# Shaping a nanobody against NADPH-flavin oxidoreductase

The target was a gammaproteobacterial NADPH-flavin oxidoreductase: MNPILEAQSSHRSIRQYTDKPIDESQLHRLIQCAQGAASSSFIQAYSLVQVTNKTNRQTIAALAGGQKWIESAAEFLIICADLSRVEYACIEQGFGALEGNTEHFITSTVDAALFAQNLMLGAESEGLGAVFIGGIRNDTNQIAELLNLPDQVYPVFGLCLGWPDAEPDLKPRLPVNVILHKDRYDNTRCETDVKAYDAQMEDYYQSRSGSQKNSNWSEQTAAAVQTKKREHMLSFLQERGFLKR

The starting binder was a 125-residue nanobody: EVQLLESGGGEVQPGGSLRLSCAASGFTDSQAASSWYRQAPGKQREWVSTIGYDGDTYYAESVKGRFTISRDNAKNTLYLQMSSLRAEDTAVYYCAKVPATDDDDDDMAFHFLYWGQGTLVTVKP

Structure prediction before any mutation:
């Protein structure tokens, strides 16, 4: 298996880091390489906020639910979907301001996610560990205020980067034949596929080297989606110029 | 099922003190990161304070020095000691809990936040 495929298939989120810093030149090179990610129509609708202020990191860690690795990471970045440069370009070309089309929410969010995943893979290829932080969406108004985010910009998730000080087990993914459909979506296998994966995940949770538990994918997933609704997100996004039409 | 029940609200004069409690049931991680939020009439819910699983405490600037968050793991109860209360502290106060994350989860984006029903604090003008 080539080094890229090996890195992709071996990813584990890292939440413990050494004290070693990341050189600013290394970070800039990783970001430049990550910009090789595909983007919709070459729009590149993303921005990063590098959070170096310790007090701000403490506040963000608290807002994200007490995630201390936000404080201990060598680098902590807020990944934003960013249509502000796009709006500038539209105005300069005589088309006026953006109108909040859902299409542009989708493309800017996808642009940001593709870029961020490319950044994480590049960082891991150089021996860094990483984890995405969705908890920054627990209170997006306060995050936006803290970071002075303008209209047409919203925080998608955070990214911690650091030199690893842990080696967690590799968590099984859904089998390829569960997620890959030939020619047509086939949902007739859903019950069988989910039951098989739940059994696999029960074995994983009982045999892993970390803390063990009696659980499965269905239990964890149902709890996650039924409790993590973040009902403020629609109004927040609309106030920022997204999802208006 | 997880249930969070706030208590200890009431009316108080400016400069007074109150102690809020949040009793948790059905929640197996007594050391889970826990937070207090508040919502004043006609305003958005705002963060007040957090205590992490390791006991570190965090405060919004508006309450720093006046409020103290703590917990009793044996009783599975979260506390907020409020002092030097002001009219702008009038709000419904909610507790929230975040389950502990597994060391090998790729899904830190799915951090849960359970909410109580709230307890009213009124600081007279």

Numbering runs sequentially along each chain, without an antibody scheme. Every structure and binding outcome here was computed, not measured.

The site had two main parts. A basic region, including target residues R15, K171, R173, R208 and K213, received a run of aspartates in the binder's CDR3. A stretch from target Q58 to E71, mixing nonpolar and charged side chains, faced CDR2 and the binder's framework W47. Each round mutated the best design so far, called the template.

## The CDR loops around the site

In round 1, predicted binding with G52->M + D107->E held about level. Neither original residue had a steady contact. In CDR2, M52 settled against target G66 and K68, while E107 in CDR3 only grazed target Q67, G134 and G135. Binder D54, M108 and F110 lost packing contacts, perhaps cancelling any gain, and the template stayed unchanged.

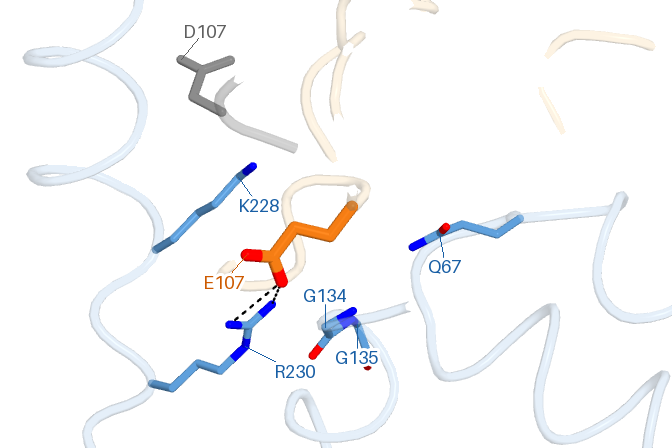
D107->E near target Q67, G134 and G135, with the old binder laid onto the new pose, the old side chain gray, the new one orange and target residues blue. Here and below, any dashes link polar atoms that lie close in one sampled model; the description keeps to bonds found in a majority of the models.

In round 2, modelled binding by the D29->I variant trailed that of the template. This CDR1 aspartate had no steady partner, and the variant could not be placed reliably, so the contacts do not explain the loss.

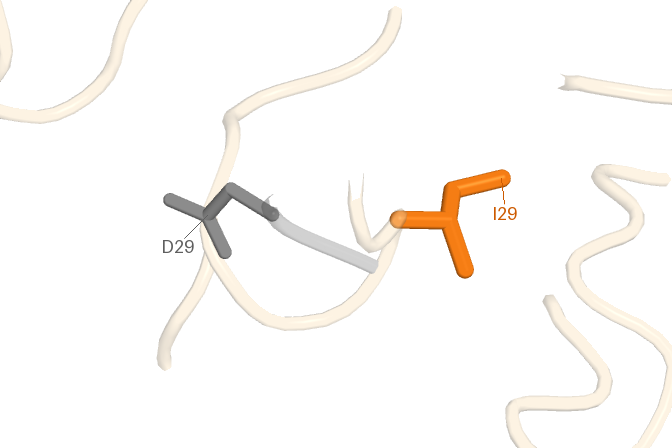
D29->I laid onto the template's pose, with no target residue close enough to draw.

Round 3's Y58->H + D104->I variant was predicted to bind less strongly than the template. In CDR2, Y58 had rested on target Q58 and A62 and hydrogen-bonded to E71. In CDR3, D104 had a salt bridge to target R208 and a hydrogen bond to Y204, which an isoleucine side chain cannot make. The new pose was uncertain, and either mutation could have been responsible.

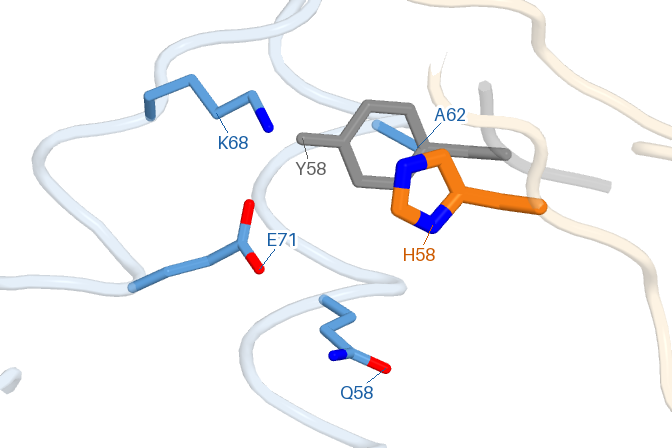
Y58->H with target Q58, A62, K68 and E71.

## The aspartate run in CDR3

For round 4, the model suggested that D106->Y left affinity lower than before. The aspartate had hydrogen-bonded to target S13 and paired with R173. No dependable pose emerged, but a bulky, neutral ring plausibly suited that polar, positive spot poorly.

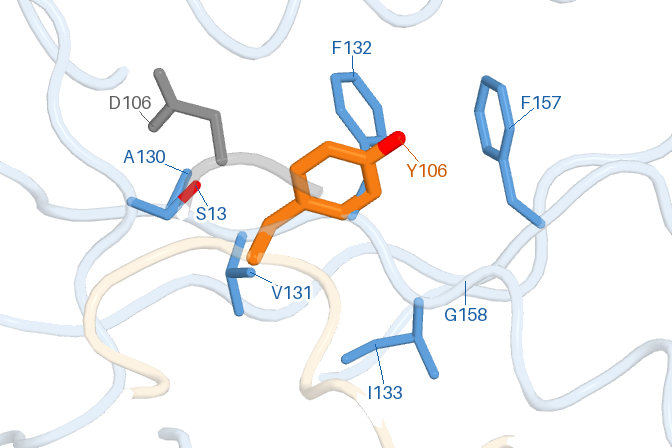
D106->Y laid onto the template's pose, near target S13, F132, I133 and F157.

With D104->M in round 5, the predicted association deteriorated. Methionine's position was unresolved, but it could not replace the aspartate's salt bridge to target R208 and would be a poor hydrogen-bond partner for Y204. This lone mutation suggested that the carboxylate mattered.

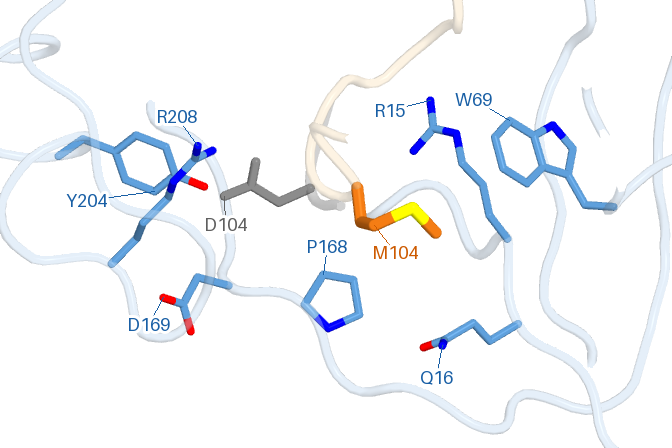
D104->M with target R15, Y204 and R208.

## The flanks of CDR3

In round 6, computed binding with L113->Y stayed about the same, and the mutation was not kept. The leucine had only brushed target T227, whereas tyrosine lay against N138 and hydrogen-bonded to the backbone of A62 and L63. Binder M108 lost its contact with target R15, and binder F112 with target A223, which may have offset those additions.

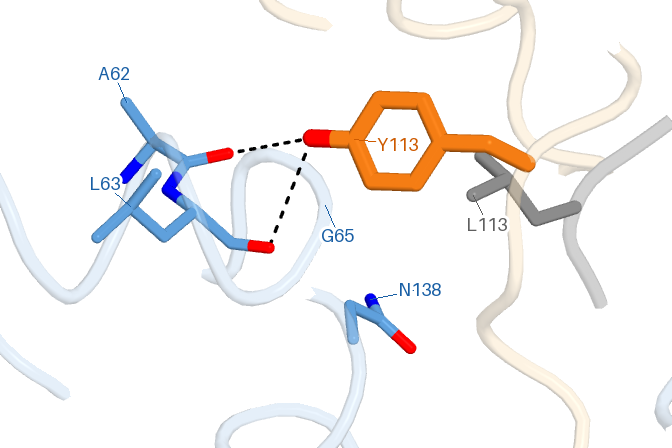
L113->Y with target A62, L63, G65 and N138.

Predicted binding by round 7's A33->T + F112->K variant fell behind the template's. A33 in CDR1 had scarcely reached target G65 and G66, while F112 had covered target A223, A224 and T227. Lysine may have been a poor substitute on that largely nonpolar patch, but the pose was unclear and neither mutation was tested alone.

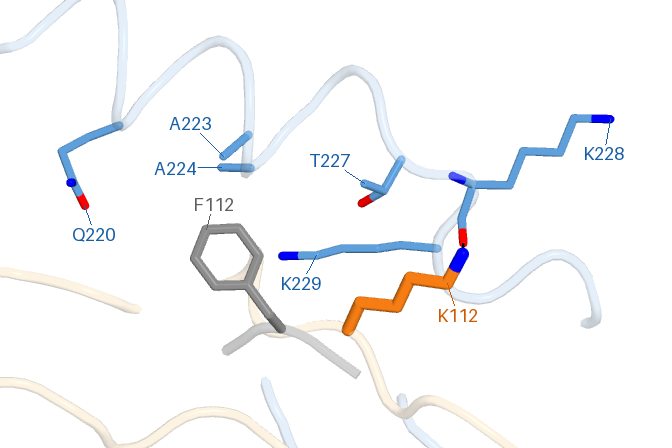
F112->K with target A223, A224, T227 and K228.

## The middle of CDR3 and the CDR2 face

Round 8's T101->Q + D106->W variant appeared in the model to bind more weakly than the template. T101 had no lasting contact, whereas replacing D106 removed the carboxylate serving target S13 and R173. The variant had no convincing placement, but the result agreed with round 4.

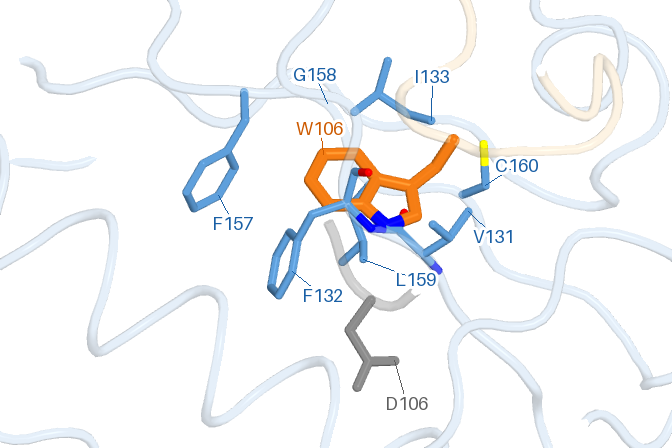
D106->W laid onto the template's pose, near target V131, F132, I133 and F157.

In round 9, the model put affinity with D105->Q + D106->H lower than before. Binder D105 had formed a salt bridge with target K171 and, through its backbone, a hydrogen bond to R15. The new contacts could not be assigned, though removing neighboring negative charges probably reduced attraction to the basic region.

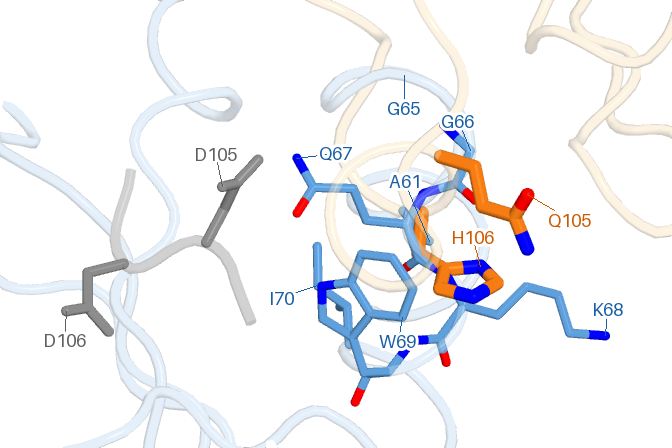
D105->Q + D106->H laid onto the template's pose, near target G65, Q67, K68 and W69.

With Y58->H + D105->Y in round 10, the computed association weakened and the pose was again uncertain. Histidine may have been too short to reach target E71 as Y58 had, and tyrosine lacked D105's charge for target K171. The two effects could not be separated.

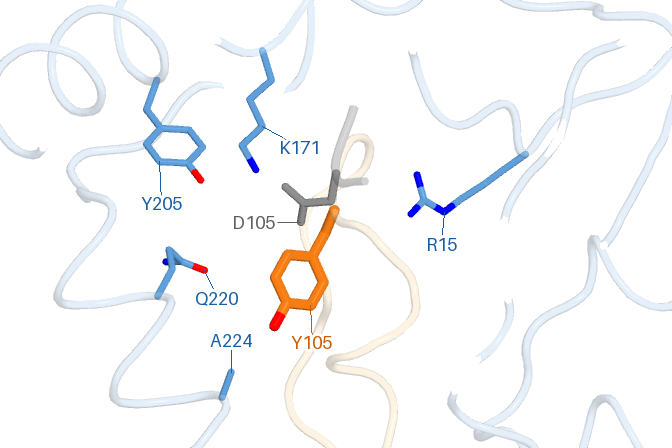
D105->Y with target R15, K171, Y205 and Q220.

In round 11, predicted binding with T50->Y + M108->R worsened. Binder T50 had touched target A62, and binder M108 had leaned on target R15. Tyrosine might have crowded the CDR2 face, or arginine might have been repelled by the basic region, but there was no trustworthy pose to support either idea.

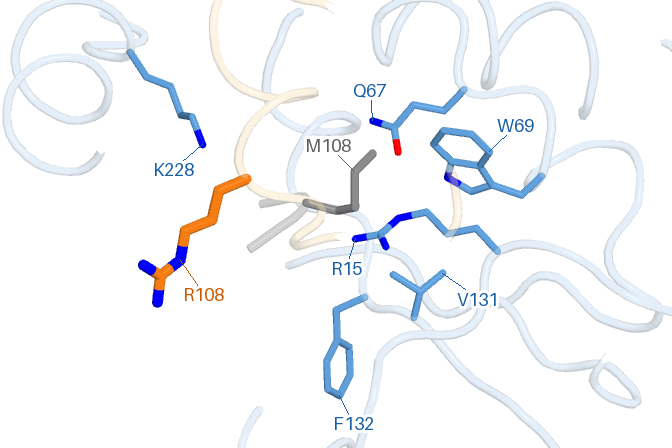
M108->R laid onto the template's pose, near target R15, Q67, W69 and F132.

Modelled binding by round 12's D105->F + H111->Y variant fell short of the template's. Phenylalanine removed the charge that had paired with target K171, while tyrosine enlarged a side chain that had sat against target Q67. Their new positions were unresolved. Every variant lacking D105 had fared worse, though always alongside a second mutation.

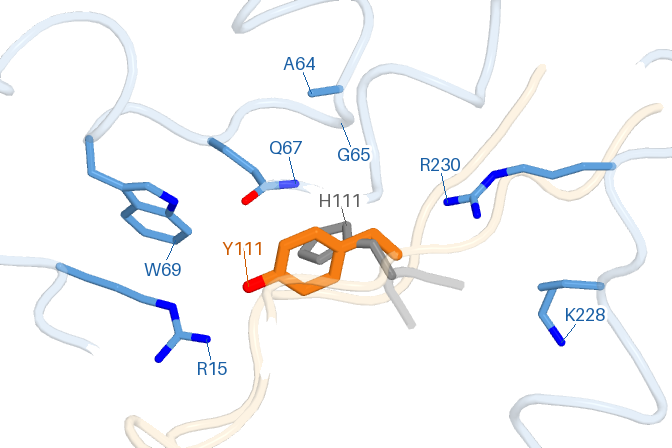
H111->Y with target G65, Q67 and W69.

## The surfaces around target A62 and K228

Round 13's G52->M + F110->D variant was predicted to bind more strongly than the starting design, and it became the template. Where glycine had offered no side chain, M52 spread over target A61, A62, G66 and K68. F110 had lain against target K228; D110 stayed there, adding a salt bridge to it and a hydrogen bond to the backbone of target G134.

Binder Y53 and A109 also gained contacts with target K68 and Q67, respectively, while binder D54 and M108 lost packing. Since G52->M had appeared in round 1 without a net gain, the new charge pair is a plausible contributor, but it was never isolated.

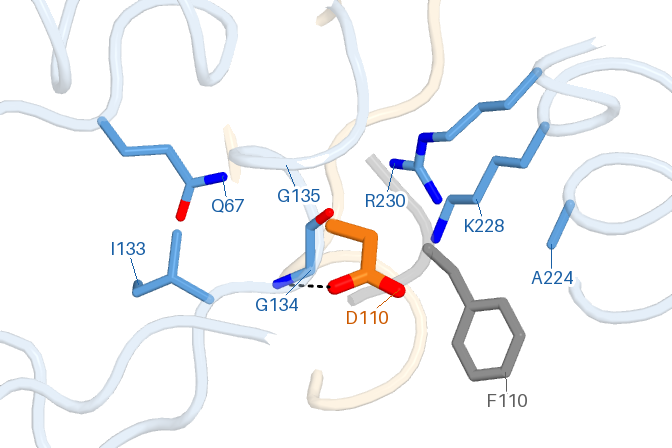
F110->D with target G134, K228 and R230.

For round 14, the model suggested that T50->D + L113->W left affinity far lower than before. In the new template, T50 met target A62 and L113 met target N138. A charge against alanine, or a large indole replacing leucine, could have disrupted the fit, though the variant could not be positioned with confidence.

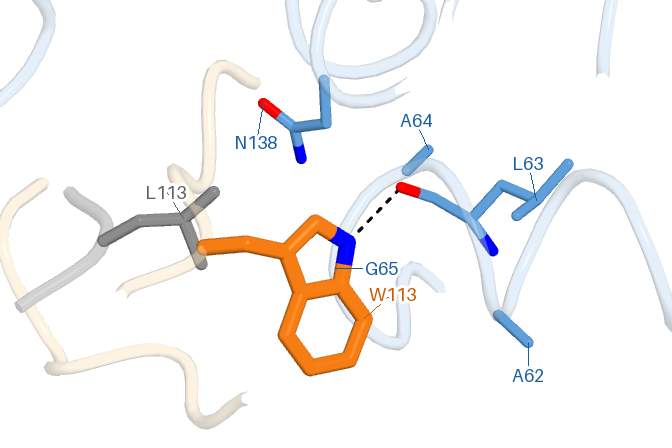
L113->W with target A62, L63, G65 and N138.

With M52->F + D110->F in round 15, the predicted association deteriorated sharply. F52 touched the same target residues as methionine had. The restored F110 rested on target A224, giving up the bonds to K228 and G134. Binder A109 lost its hydrogen bond to target Q67, although binder Q44 gained one to target N141. This again pointed to D110, without ruling out a cost from F52.

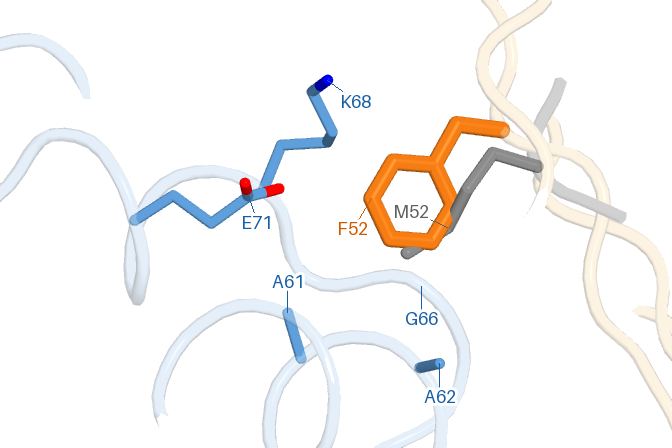
M52->F with target A61, A62, G66 and K68.

## CDR2 beside target K68 and E71

In round 16, computed binding with Y53->T + Y58->R improved greatly, and both mutations joined the template. T53 gave up the tyrosine's contact with target K68. R58 still lay along target Q58 and A62, but made a salt bridge to E71 where tyrosine had made a hydrogen bond. That pairing may have outweighed the nearby like charge of target K68, although the credit belongs to both mutations together.

Elsewhere, binder D103 traded a backbone hydrogen bond to target R15 for a salt bridge. Binder Q44 and the D104 backbone gained hydrogen bonds to target N141 and K171, respectively.

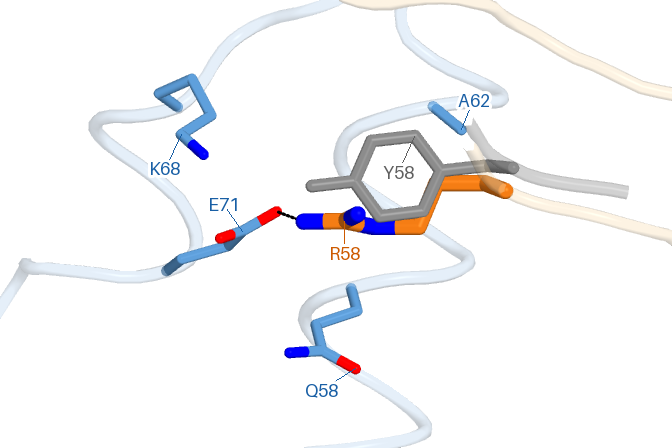
Y58->R with target Q58, A62, K68 and E71.

## CDR3 beside target S13

In round 17, predicted binding by the D107->E variant surpassed that of the template, and the mutation was kept. By then, D107 was hydrogen-bonding to target S13. Glutamate, one carbon longer, made a hydrogen bond to target H11 and a salt bridge to R173, while its backbone bonded to S13 and R15. The same mutation had found little to touch in round 1, so its value probably depended on how the loop was seated.

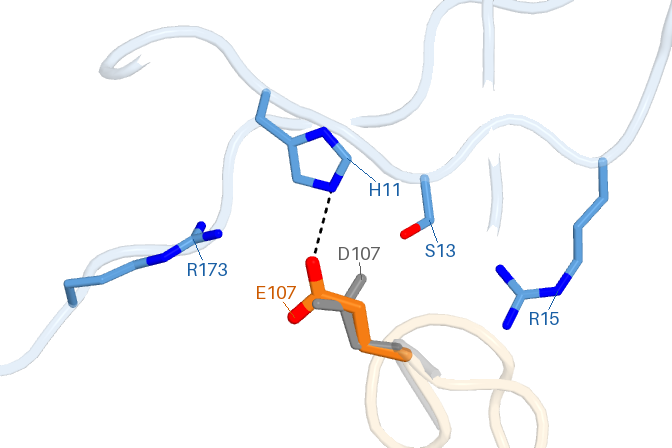
D107->E with target H11, S13, R15 and R173.

## The whole interface

The best design carried G52->M + Y53->T + Y58->R + D107->E + F110->D. It had a confidently modelled interface and was predicted to bind far better than the start.

Its sequence was: EVQLLESGGGEVQPGGSLRLSCAASGFTDSQAASSWYRQAPGKQREWVSTIMTDGDTRYAESVKGRFTISRDNAKNTLYLQMSSLRAEDTAVYYCAKVPATDDDDDEMADHFLYWGQGTLVTVKP

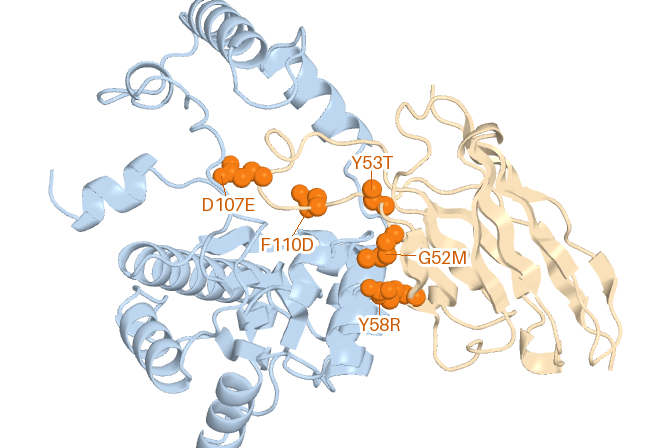
The final complex, with the target pale blue, the binder pale orange and side chains that differ from the start as orange spheres.

Above all, the predictions favored an acidic CDR3 for this target's basic region. In the final model, binder D102 through D105 paired with target R15, K171, R208 and K213, and the longer E107 reached target R173. Binder D110 had switched salt-bridge partners from target K228 to R137 and R230, suggesting that charge in this area mattered more than any particular pairing. Binder M108, H111 and F112 supplied packing around the acids.

On the CDR2 face, the predictions favored a small threonine at 50, a flexible methionine at 52, and an arginine at 58 for target E71, introduced together with threonine at 53. Binder D54 and D56 paired with target K68, while framework W47 covered target A62 and L63.

The predictions argued against replacing binder D104 or D106, and probably D105 or D110, with neutral or bulky side chains. They also disfavored isoleucine at 29, for reasons the contacts did not reveal. Tyrosine or aspartate at 50, histidine at 58, positive charge at 108 or 112, and tryptophan at 113 deserve caution too, though that evidence came only from paired mutations.